Interviewer: The target is a 4'-phosphopantetheinyl transferase domain-containing protein from Bacillaceae: MISVGIDLVDIERFKLALSRSGELFVSRILTTYEVEKYDSHQWAILFSAKECVIKIIKQLPKGFCLKDIQVDILPNNELLVTLRDPLYRQIDLPTNSVRGTYKKFKDCIVTHLIL

The binder starts as this nanobody: QVQLQESGGGLVQAGGSLRLSCTASGRTSDLLGMGWFRQAPGKEREFVATVYWKSGLTDYADSVKGRFTISRDNAKNTVYLQMNSLKPEDTAVYYCAALDPRSPLPPEEYDYWGQGTQVTVSS

Predicted structure:
Amino acid sequence: MISVGIDLVDIERFKLALSRSGELFVSRILTTYEVEKYDSHQWAILFSAKECVIKIIKQLPKGFCLKDIQVDILPNNELLVTLRDPLYRQIDLPTNSVRGTYKKFKDCIVTHLIL
Amino acid sequence: QVQLQESGGGLVQAGGSLRLSCTASGRTSDLLGMGWFRQAPGKEREFVATVYWKSGLTDYADSVKGRFTISRDNAKNTVYLQMNSLKPEDTAVYYCAALDPRSPLPPEEYDYWGQGTQVTVSS
């Protein structure tokens, strides 16, 4: 069975959200690794990929945090998404990693993950 | 291309303190960060702490929060792990590890590893 998560992020709305409460927003969504490795203009991609995971899982386990999902941006607009424990142990997926892609348009980013 | 050398391990009584050091040499200008893992006999290696070079942000395992502090000296390419309020369950070989920013990373896989230093906490 193939599961697909698709997400769209409006770039200007994402930037506005960051300007209002970026430190709190980022601290709840991004891992420290992601903050260190990626610039703020890439954070929309990371967020979109995490939203794709939520759509694939459908029912979030108790205590779920978006920081339980770690995203790596690879060459050619590819993504590697890793599900961290304890999230991975609480869901029924065949693997702790998911691959996907994103595409950047003028005003938005569209991301999809396929399991 | 990166070599890591740990020091500062030893024997200490419960409640005591130790400070570990790890110095990186080789192609160190590209490192994303450095940290510590530990492995007790018969157990899986586990994450302890990491500090990142650019941001100075740190991560800690829940089991050591409030007792251990990681710090860095970028000029010396060295990280320190100050371990306070040590418990017998902290007994392990402590490994220094370093992250390469050019590699995709699973959360607990680091690119370079030291040989380890023994920490023993007696009750």

Numbering is sequential along each chain. Where is the site?

Designer: The binder's CDR1 and CDR2 loops meet a helical stretch of the target, from Thr32 to Lys37, while CDR3 reaches strand residues Gln70, Asp72 and Leu74. All structures and binding effects here are computed, not measured. Each mutant of the binder is compared with the reference, the best design so far.

Interviewer: What about tryptophan in place of Leu32, serine in place of Leu57 and phenylalanine in place of Pro107?

Designer: That mutant is less likely to bind, by the model, and has no reliable pose. In the reference, Leu32 rests against the target's Tyr33, Glu36 and Lys37, Leu57 against Thr32 and Val35, and Pro107 against Gln70. Changing all three sizes may spoil the fit.

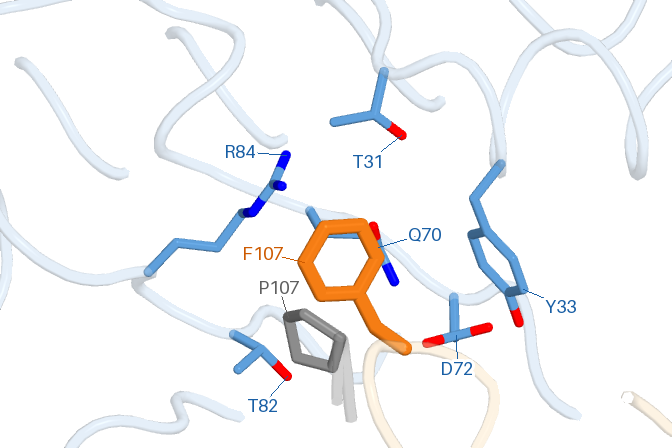
Phenylalanine in place of Pro107, overlaid near target Gln70 and Thr82, with old side chains gray, new ones orange and target residues blue. Dashes in these pictures mark polar contacts in a single prediction; the discussion ignores those that don't recur across predictions.

Interviewer: Valine in place of Tyr52, alanine in place of Leu105 and isoleucine in place of Pro106?

Designer: Binding is predicted to weaken, with the placement uncertain. The two CDR3 residues make little or no contact, but Tyr52 covers the target's Thr32, Tyr33 and Glu36, a span valine probably cannot match.

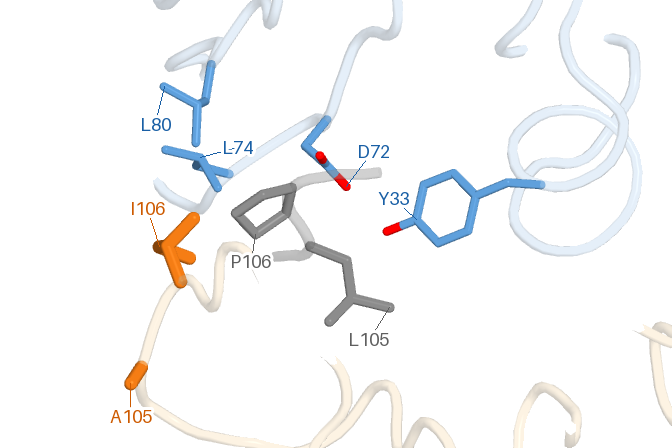
Alanine in place of Leu105 and isoleucine in place of Pro106, overlaid near target Tyr33 and Asp72.

Interviewer: Histidine in place of Leu57, leucine in place of Pro101 and methionine in place of Ser103?

Designer: The model finds binding less likely and settles on no pose. Pro101 and Ser103 only graze the target's Lys37. The more polar histidine may suit its Val35 less well than leucine does.

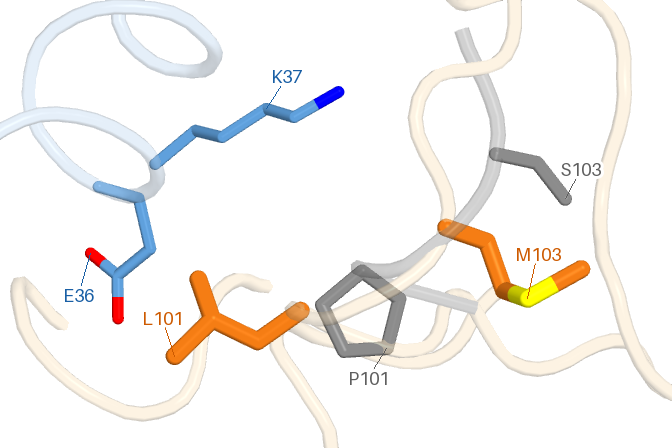
Leucine in place of Pro101 and methionine in place of Ser103, near target Glu36 and Lys37.

Interviewer: Threonine in place of Lys54 and lysine in place of Leu105?

Designer: Weaker binding is predicted, without a dependable structure. Lys54 lies against the target's Glu36 and hydrogen-bonds with it. Threonine is shorter and uncharged, perhaps a poorer partner for an acidic patch.

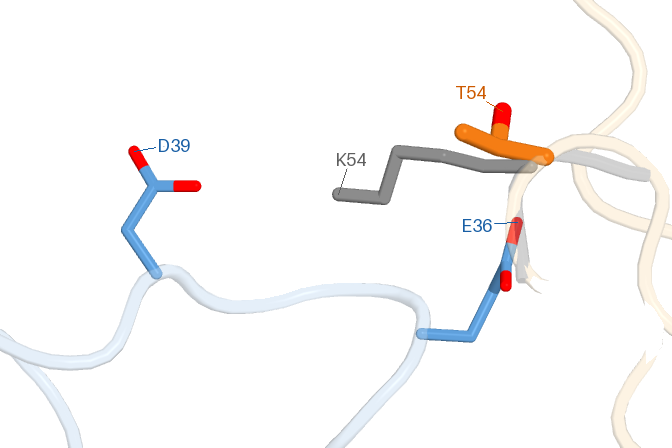
Threonine in place of Lys54, overlaid near target Glu36 and Asp39.

Interviewer: Within CDR2, methionine in place of Tyr52, arginine in place of Ser55 and isoleucine in place of Leu57?

Designer: This mutant is predicted to bind more weakly, and its position is unresolved. All three original residues touch the target helix, with Ser55 hydrogen-bonding to Glu36. Arginine complements that charge, but the loop may not tolerate so much reshaping.

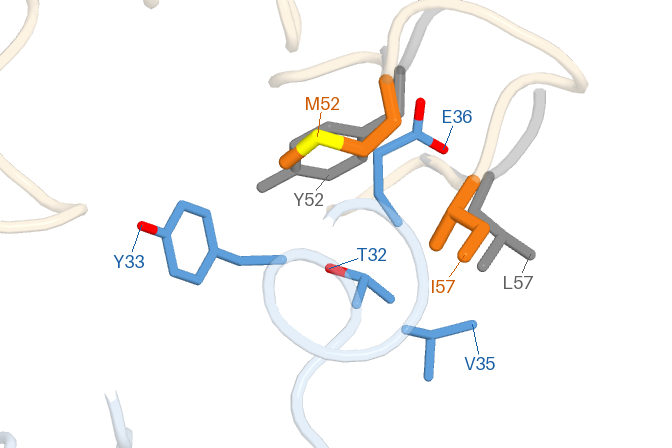
Methionine in place of Tyr52 and isoleucine in place of Leu57, overlaid near target Thr32 and Val35.

Interviewer: Glycine in place of Ser103 and asparagine in place of Pro107?

Designer: Binding is less likely, by the model, and no clear pose emerges. Ser103 skims the target's Lys37 and Pro107 meets its Gln70, modest contacts that do little to explain the result.

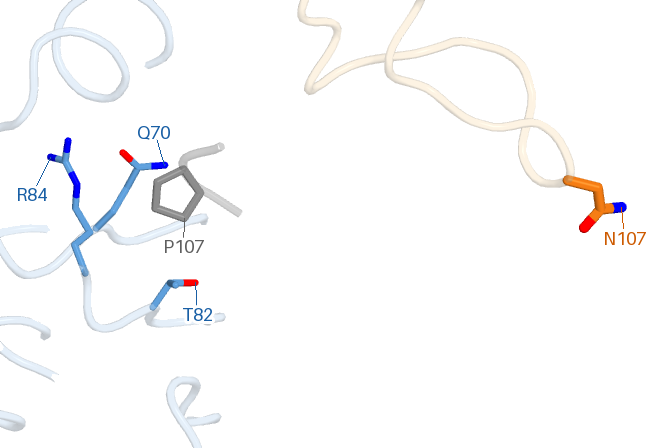
Asparagine in place of Pro107, overlaid near target Gln70, Thr82 and Arg84.

Interviewer: Arginine in place of Trp53, lysine in place of Pro101 and lysine in place of Ser103?

Designer: This mutant is predicted to bind far more tightly and becomes the reference. The pose shifts, and position 103 goes from grazing the target's Lys37 to hydrogen-bonding with it through the binder's backbone. Positions 53 and 101 still only brush Glu36 and Lys37, respectively. Added positive charge may suit the site's acidic residues, but no single mutation can take the credit.

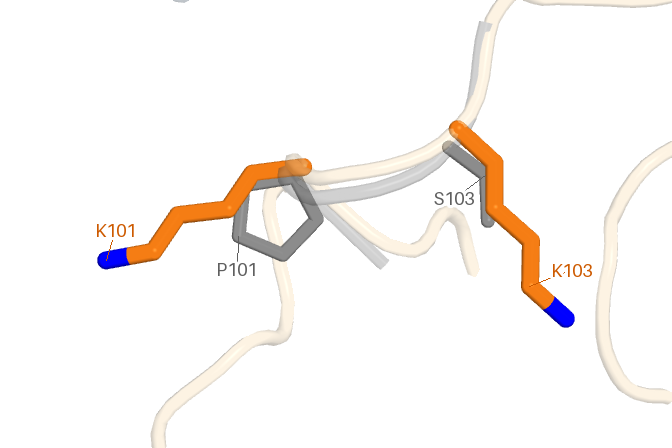
Lysine in place of Pro101 and of Ser103, with no target residue close enough to draw.

Interviewer: Tryptophan in place of Leu32, tyrosine in place of Lys54 and lysine in place of Pro104?

Designer: Predicted binding is much weaker, with no trustworthy pose. In the new reference, Lys54 forms a salt bridge with the target's Asp39, which tyrosine cannot do. Tryptophan may crowd the helix, and lysine may fit poorly where Pro104 meets the target's Asp72 and Leu74.

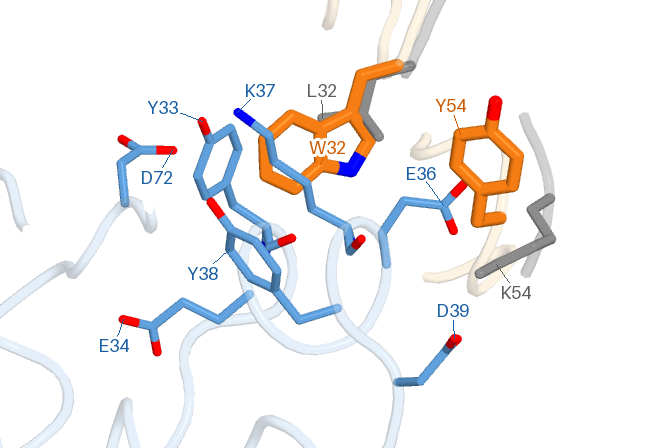
Tryptophan in place of Leu32 and tyrosine in place of Lys54, overlaid near target Tyr33, Glu36 and Asp39.

Interviewer: Tyrosine in place of Leu32, lysine in place of Arg53 and leucine in place of Pro107?

Designer: The mutant is far less likely to bind, by the model, which cannot place it firmly. Position 53 keeps its charge, so I suspect the larger side chains at 32, beside the target's Tyr33, and at 107, where proline now meets its Thr82.

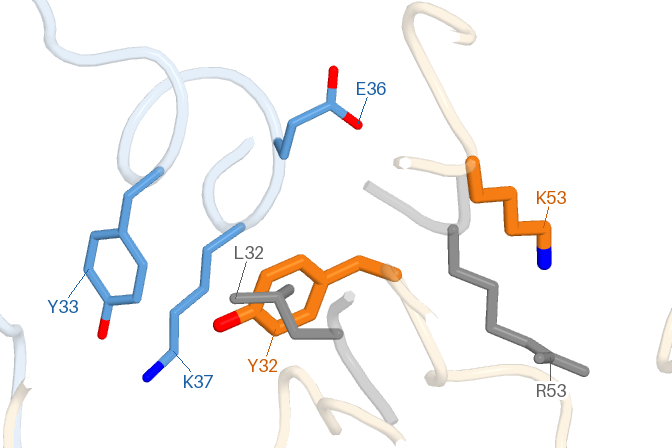
Tyrosine in place of Leu32 and lysine in place of Arg53, near target Tyr33, Glu36 and Lys37.

Interviewer: Proline in place of Leu57 and tyrosine in place of Leu105?

Designer: It is predicted to bind more weakly. Tyr105 keeps leucine's backbone hydrogen bond to the target's Asp72, adds another to Tyr33, and leans on Tyr33 and Gln70. Pro57, however, trades the target's Val35 for Thr32 and Glu36. Losing that hydrophobic contact may outweigh the gains.

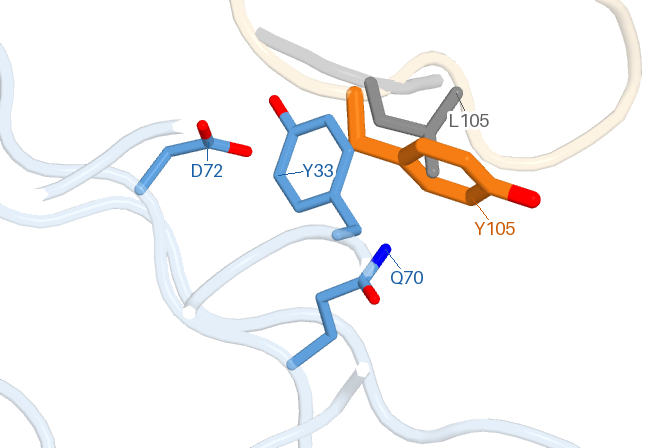
Tyrosine in place of Leu105, near target Tyr33, Gln70 and Asp72.

Interviewer: Glutamine in place of Leu105 and isoleucine in place of Pro106?

Designer: Tighter binding is predicted, so both carry forward into the reference. Gln105 retains the backbone bond to the target's Asp72, gains one to Tyr33 and nestles against that residue. Its amide also hydrogen-bonds to the target's Gln70, which leucine cannot do. Position 106 makes no lasting contact before or after, though removing proline could help the loop adjust.

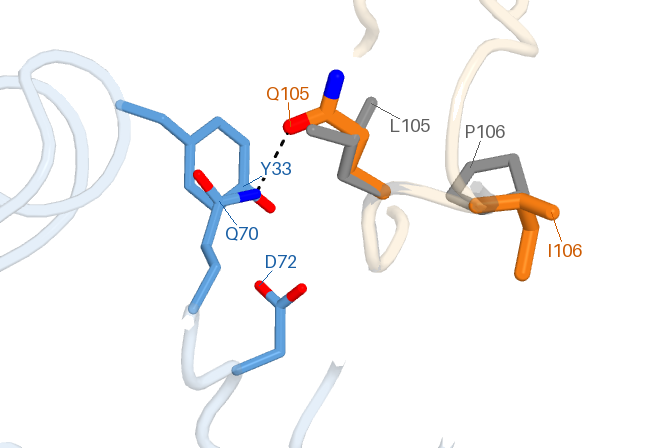
Glutamine in place of Leu105 and isoleucine in place of Pro106, near target Tyr33, Gln70 and Asp72.

Interviewer: Asparagine in place of Tyr52, proline in place of Leu57 and aspartate in place of Glu108?

Designer: The model makes binding far less likely and leaves the pose in doubt. Glu108 sits near the target's like-charged Asp85, and aspartate keeps that charge. The likelier cost is losing the ring and leucine side chain that cover the target helix.

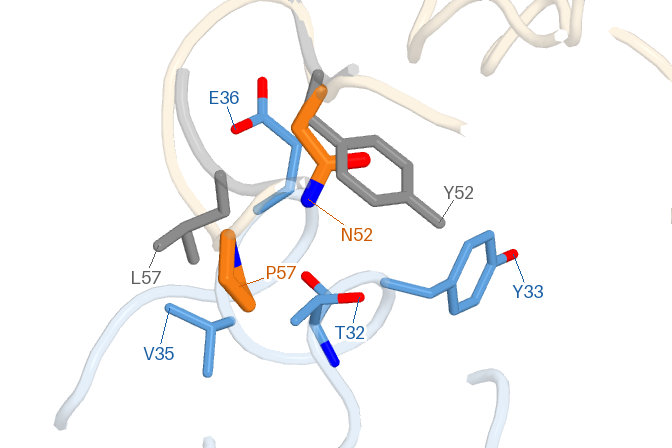
Asparagine in place of Tyr52 and proline in place of Leu57, overlaid near target Thr32, Tyr33 and Val35.

Interviewer: Alanine in place of Leu32, valine in place of Leu57 and tryptophan in place of Asp59?

Designer: Much weaker binding is predicted, with no settled arrangement. Both leucines shrink, probably leaving gaps along the target helix, and bulky tryptophan is unlikely to reproduce Asp59's hydrogen bond to the target's Thr32.

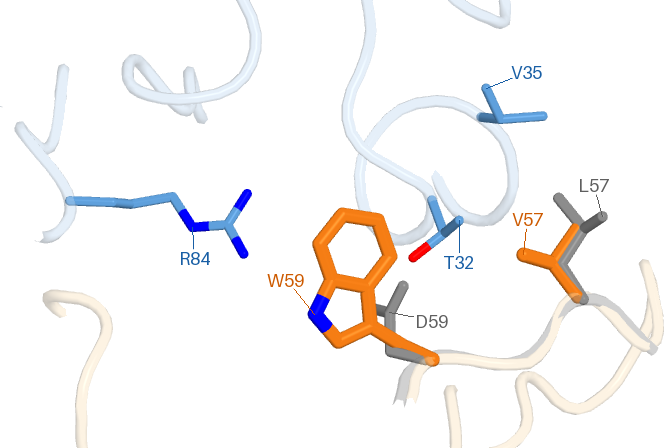
Valine in place of Leu57 and tryptophan in place of Asp59, overlaid near target Thr32, Val35 and Arg84.

Interviewer: Lysine in place of Arg53, leucine in place of Ser55 and glycine in place of Pro107?

Designer: This mutant is more likely to bind, by the model, and takes over as the reference. Leu55 gives up serine's side-chain hydrogen bond to the target's Glu36 but keeps the backbone one and lies against that residue. The binder's Gly56 and Leu57 gain backbone bonds to Glu36 too, suggesting the loop closes around it. Lys53 stays peripheral, and Gly107 loses most of proline's contact with the target's Thr82.

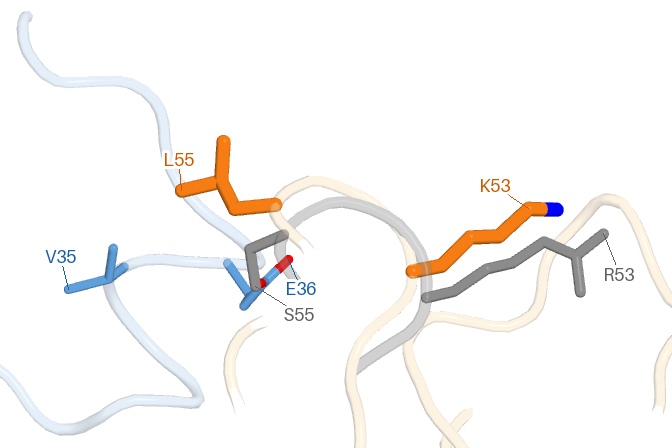
Leucine in place of Ser55 and lysine in place of Arg53, near target Val35 and Glu36.

Interviewer: Tyrosine in place of Leu55, glutamate in place of Gly56 and leucine in place of Pro104?

Designer: Binding becomes far less likely in the model, and the placement is unreliable. Leu55 and Gly56 help hold the target's Glu36, which a new glutamate could repel. Replacing Pro104 may also loosen CDR3 beside the target's Asp72 and Leu74.

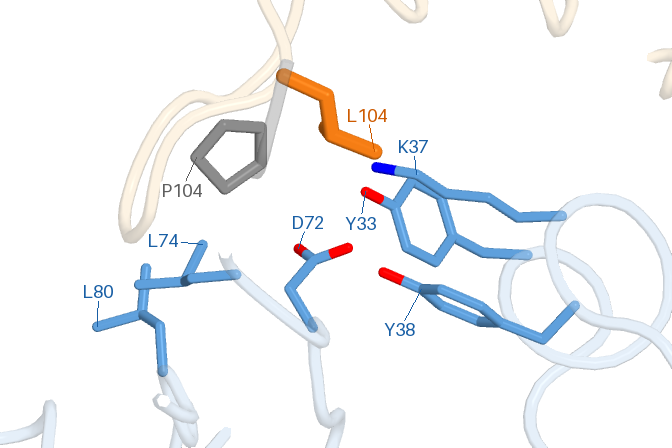
Leucine in place of Pro104, overlaid near target Asp72, Leu74 and Leu80.

Interviewer: Isoleucine in place of Gly56, arginine in place of Leu57 and tyrosine in place of Lys103?

Designer: The prediction is much weaker binding. The pose moves, and positions 56 and 57 both lose their backbone bonds to the target's Glu36, although Arg57 still touches Thr32 and Val35. Tyr103 keeps the backbone bond to the target's Lys37. Perhaps the CDR2 turn needs glycine's freedom to bend.

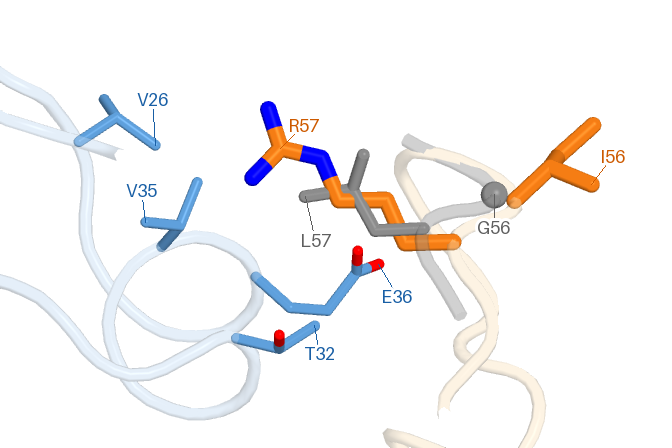
Isoleucine in place of Gly56 and arginine in place of Leu57, near target Thr32, Val35 and Glu36.

Interviewer: Threonine in place of Leu32, serine in place of Tyr52 and valine in place of Leu55?

Designer: It is predicted to bind far more weakly, with no convincing pose. All three original side chains flank the target's Glu36, and their smaller replacements probably leave it poorly enclosed.

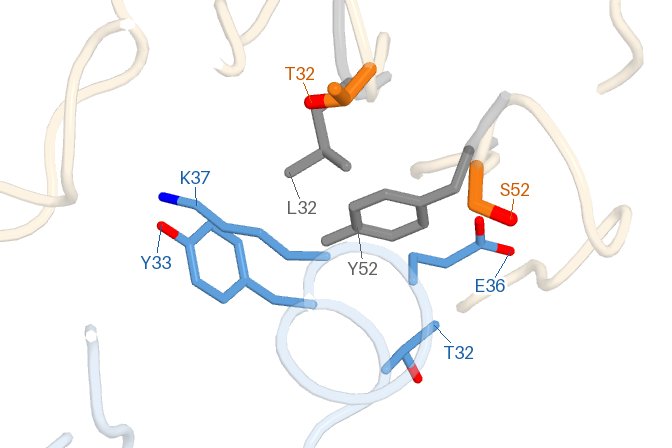
Threonine in place of Leu32 and serine in place of Tyr52, overlaid near target Tyr33 and Glu36.

Interviewer: Aspartate in place of Leu32, threonine in place of Asp59 and arginine in place of Gln105?

Designer: By the model, this mutant is much less likely to bind, and its orientation is unclear. Asp32 would bring negative charge beside the target's Glu36. The other mutations risk Asp59's hydrogen bond to the target's Thr32 and Gln105's to its Gln70.

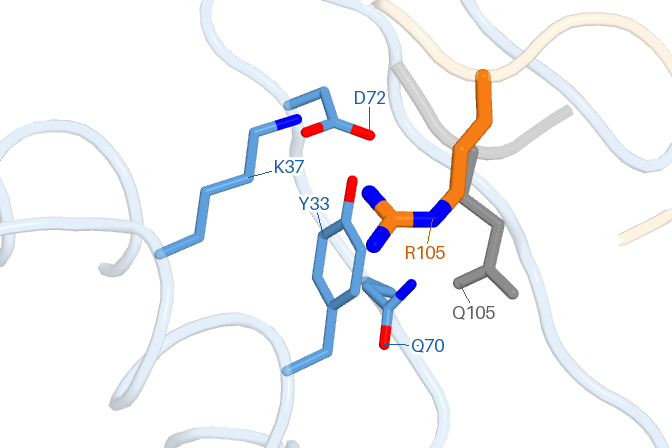
Arginine in place of Gln105, overlaid near target Tyr33, Gln70 and Asp72.

Interviewer: Which design comes out best overall?

Designer: The one carrying Lys53, Leu55, Lys101, Lys103, Gln105, Ile106 and Gly107: QVQLQESGGGLVQAGGSLRLSCTASGRTSDLLGMGWFRQAPGKEREFVATVYKKLGLTDYADSVKGRFTISRDNAKNTVYLQMNSLKPEDTAVYYCAALDKRKPQIGEEYDYWGQGTQVTVSS

It is predicted to bind far more tightly than the start, with a confidently modelled interface.

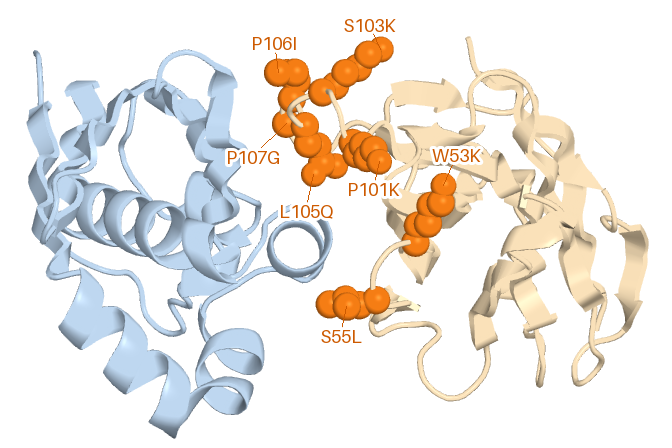
The final complex, target pale blue and binder pale orange, with side chains that differ from the start as orange spheres.

Interviewer: What does this target want from a binder?

Designer: The predictions favor enclosing its Glu36, with backbone hydrogen bonds from binder positions 54 to 57 and a glycine at 56. They favor leucines at 32, 55 and 57 and a tyrosine at 52 to cover the helix, Lys54 for the target's Asp39, and Asp59 for its Thr32. In CDR3, they favor a backbone bond from 103 to the target's Lys37, a compact proline at 104 against its Leu74, and a polar glutamine at 105 linking its Tyr33, Gln70 and Asp72.

Because the mutations come in groups, each preference is an inference. Still, the predictions argue against shrinking the side chains that cover the helix, putting aromatic bulk at 32, or adding negative charge beside the target's Glu36.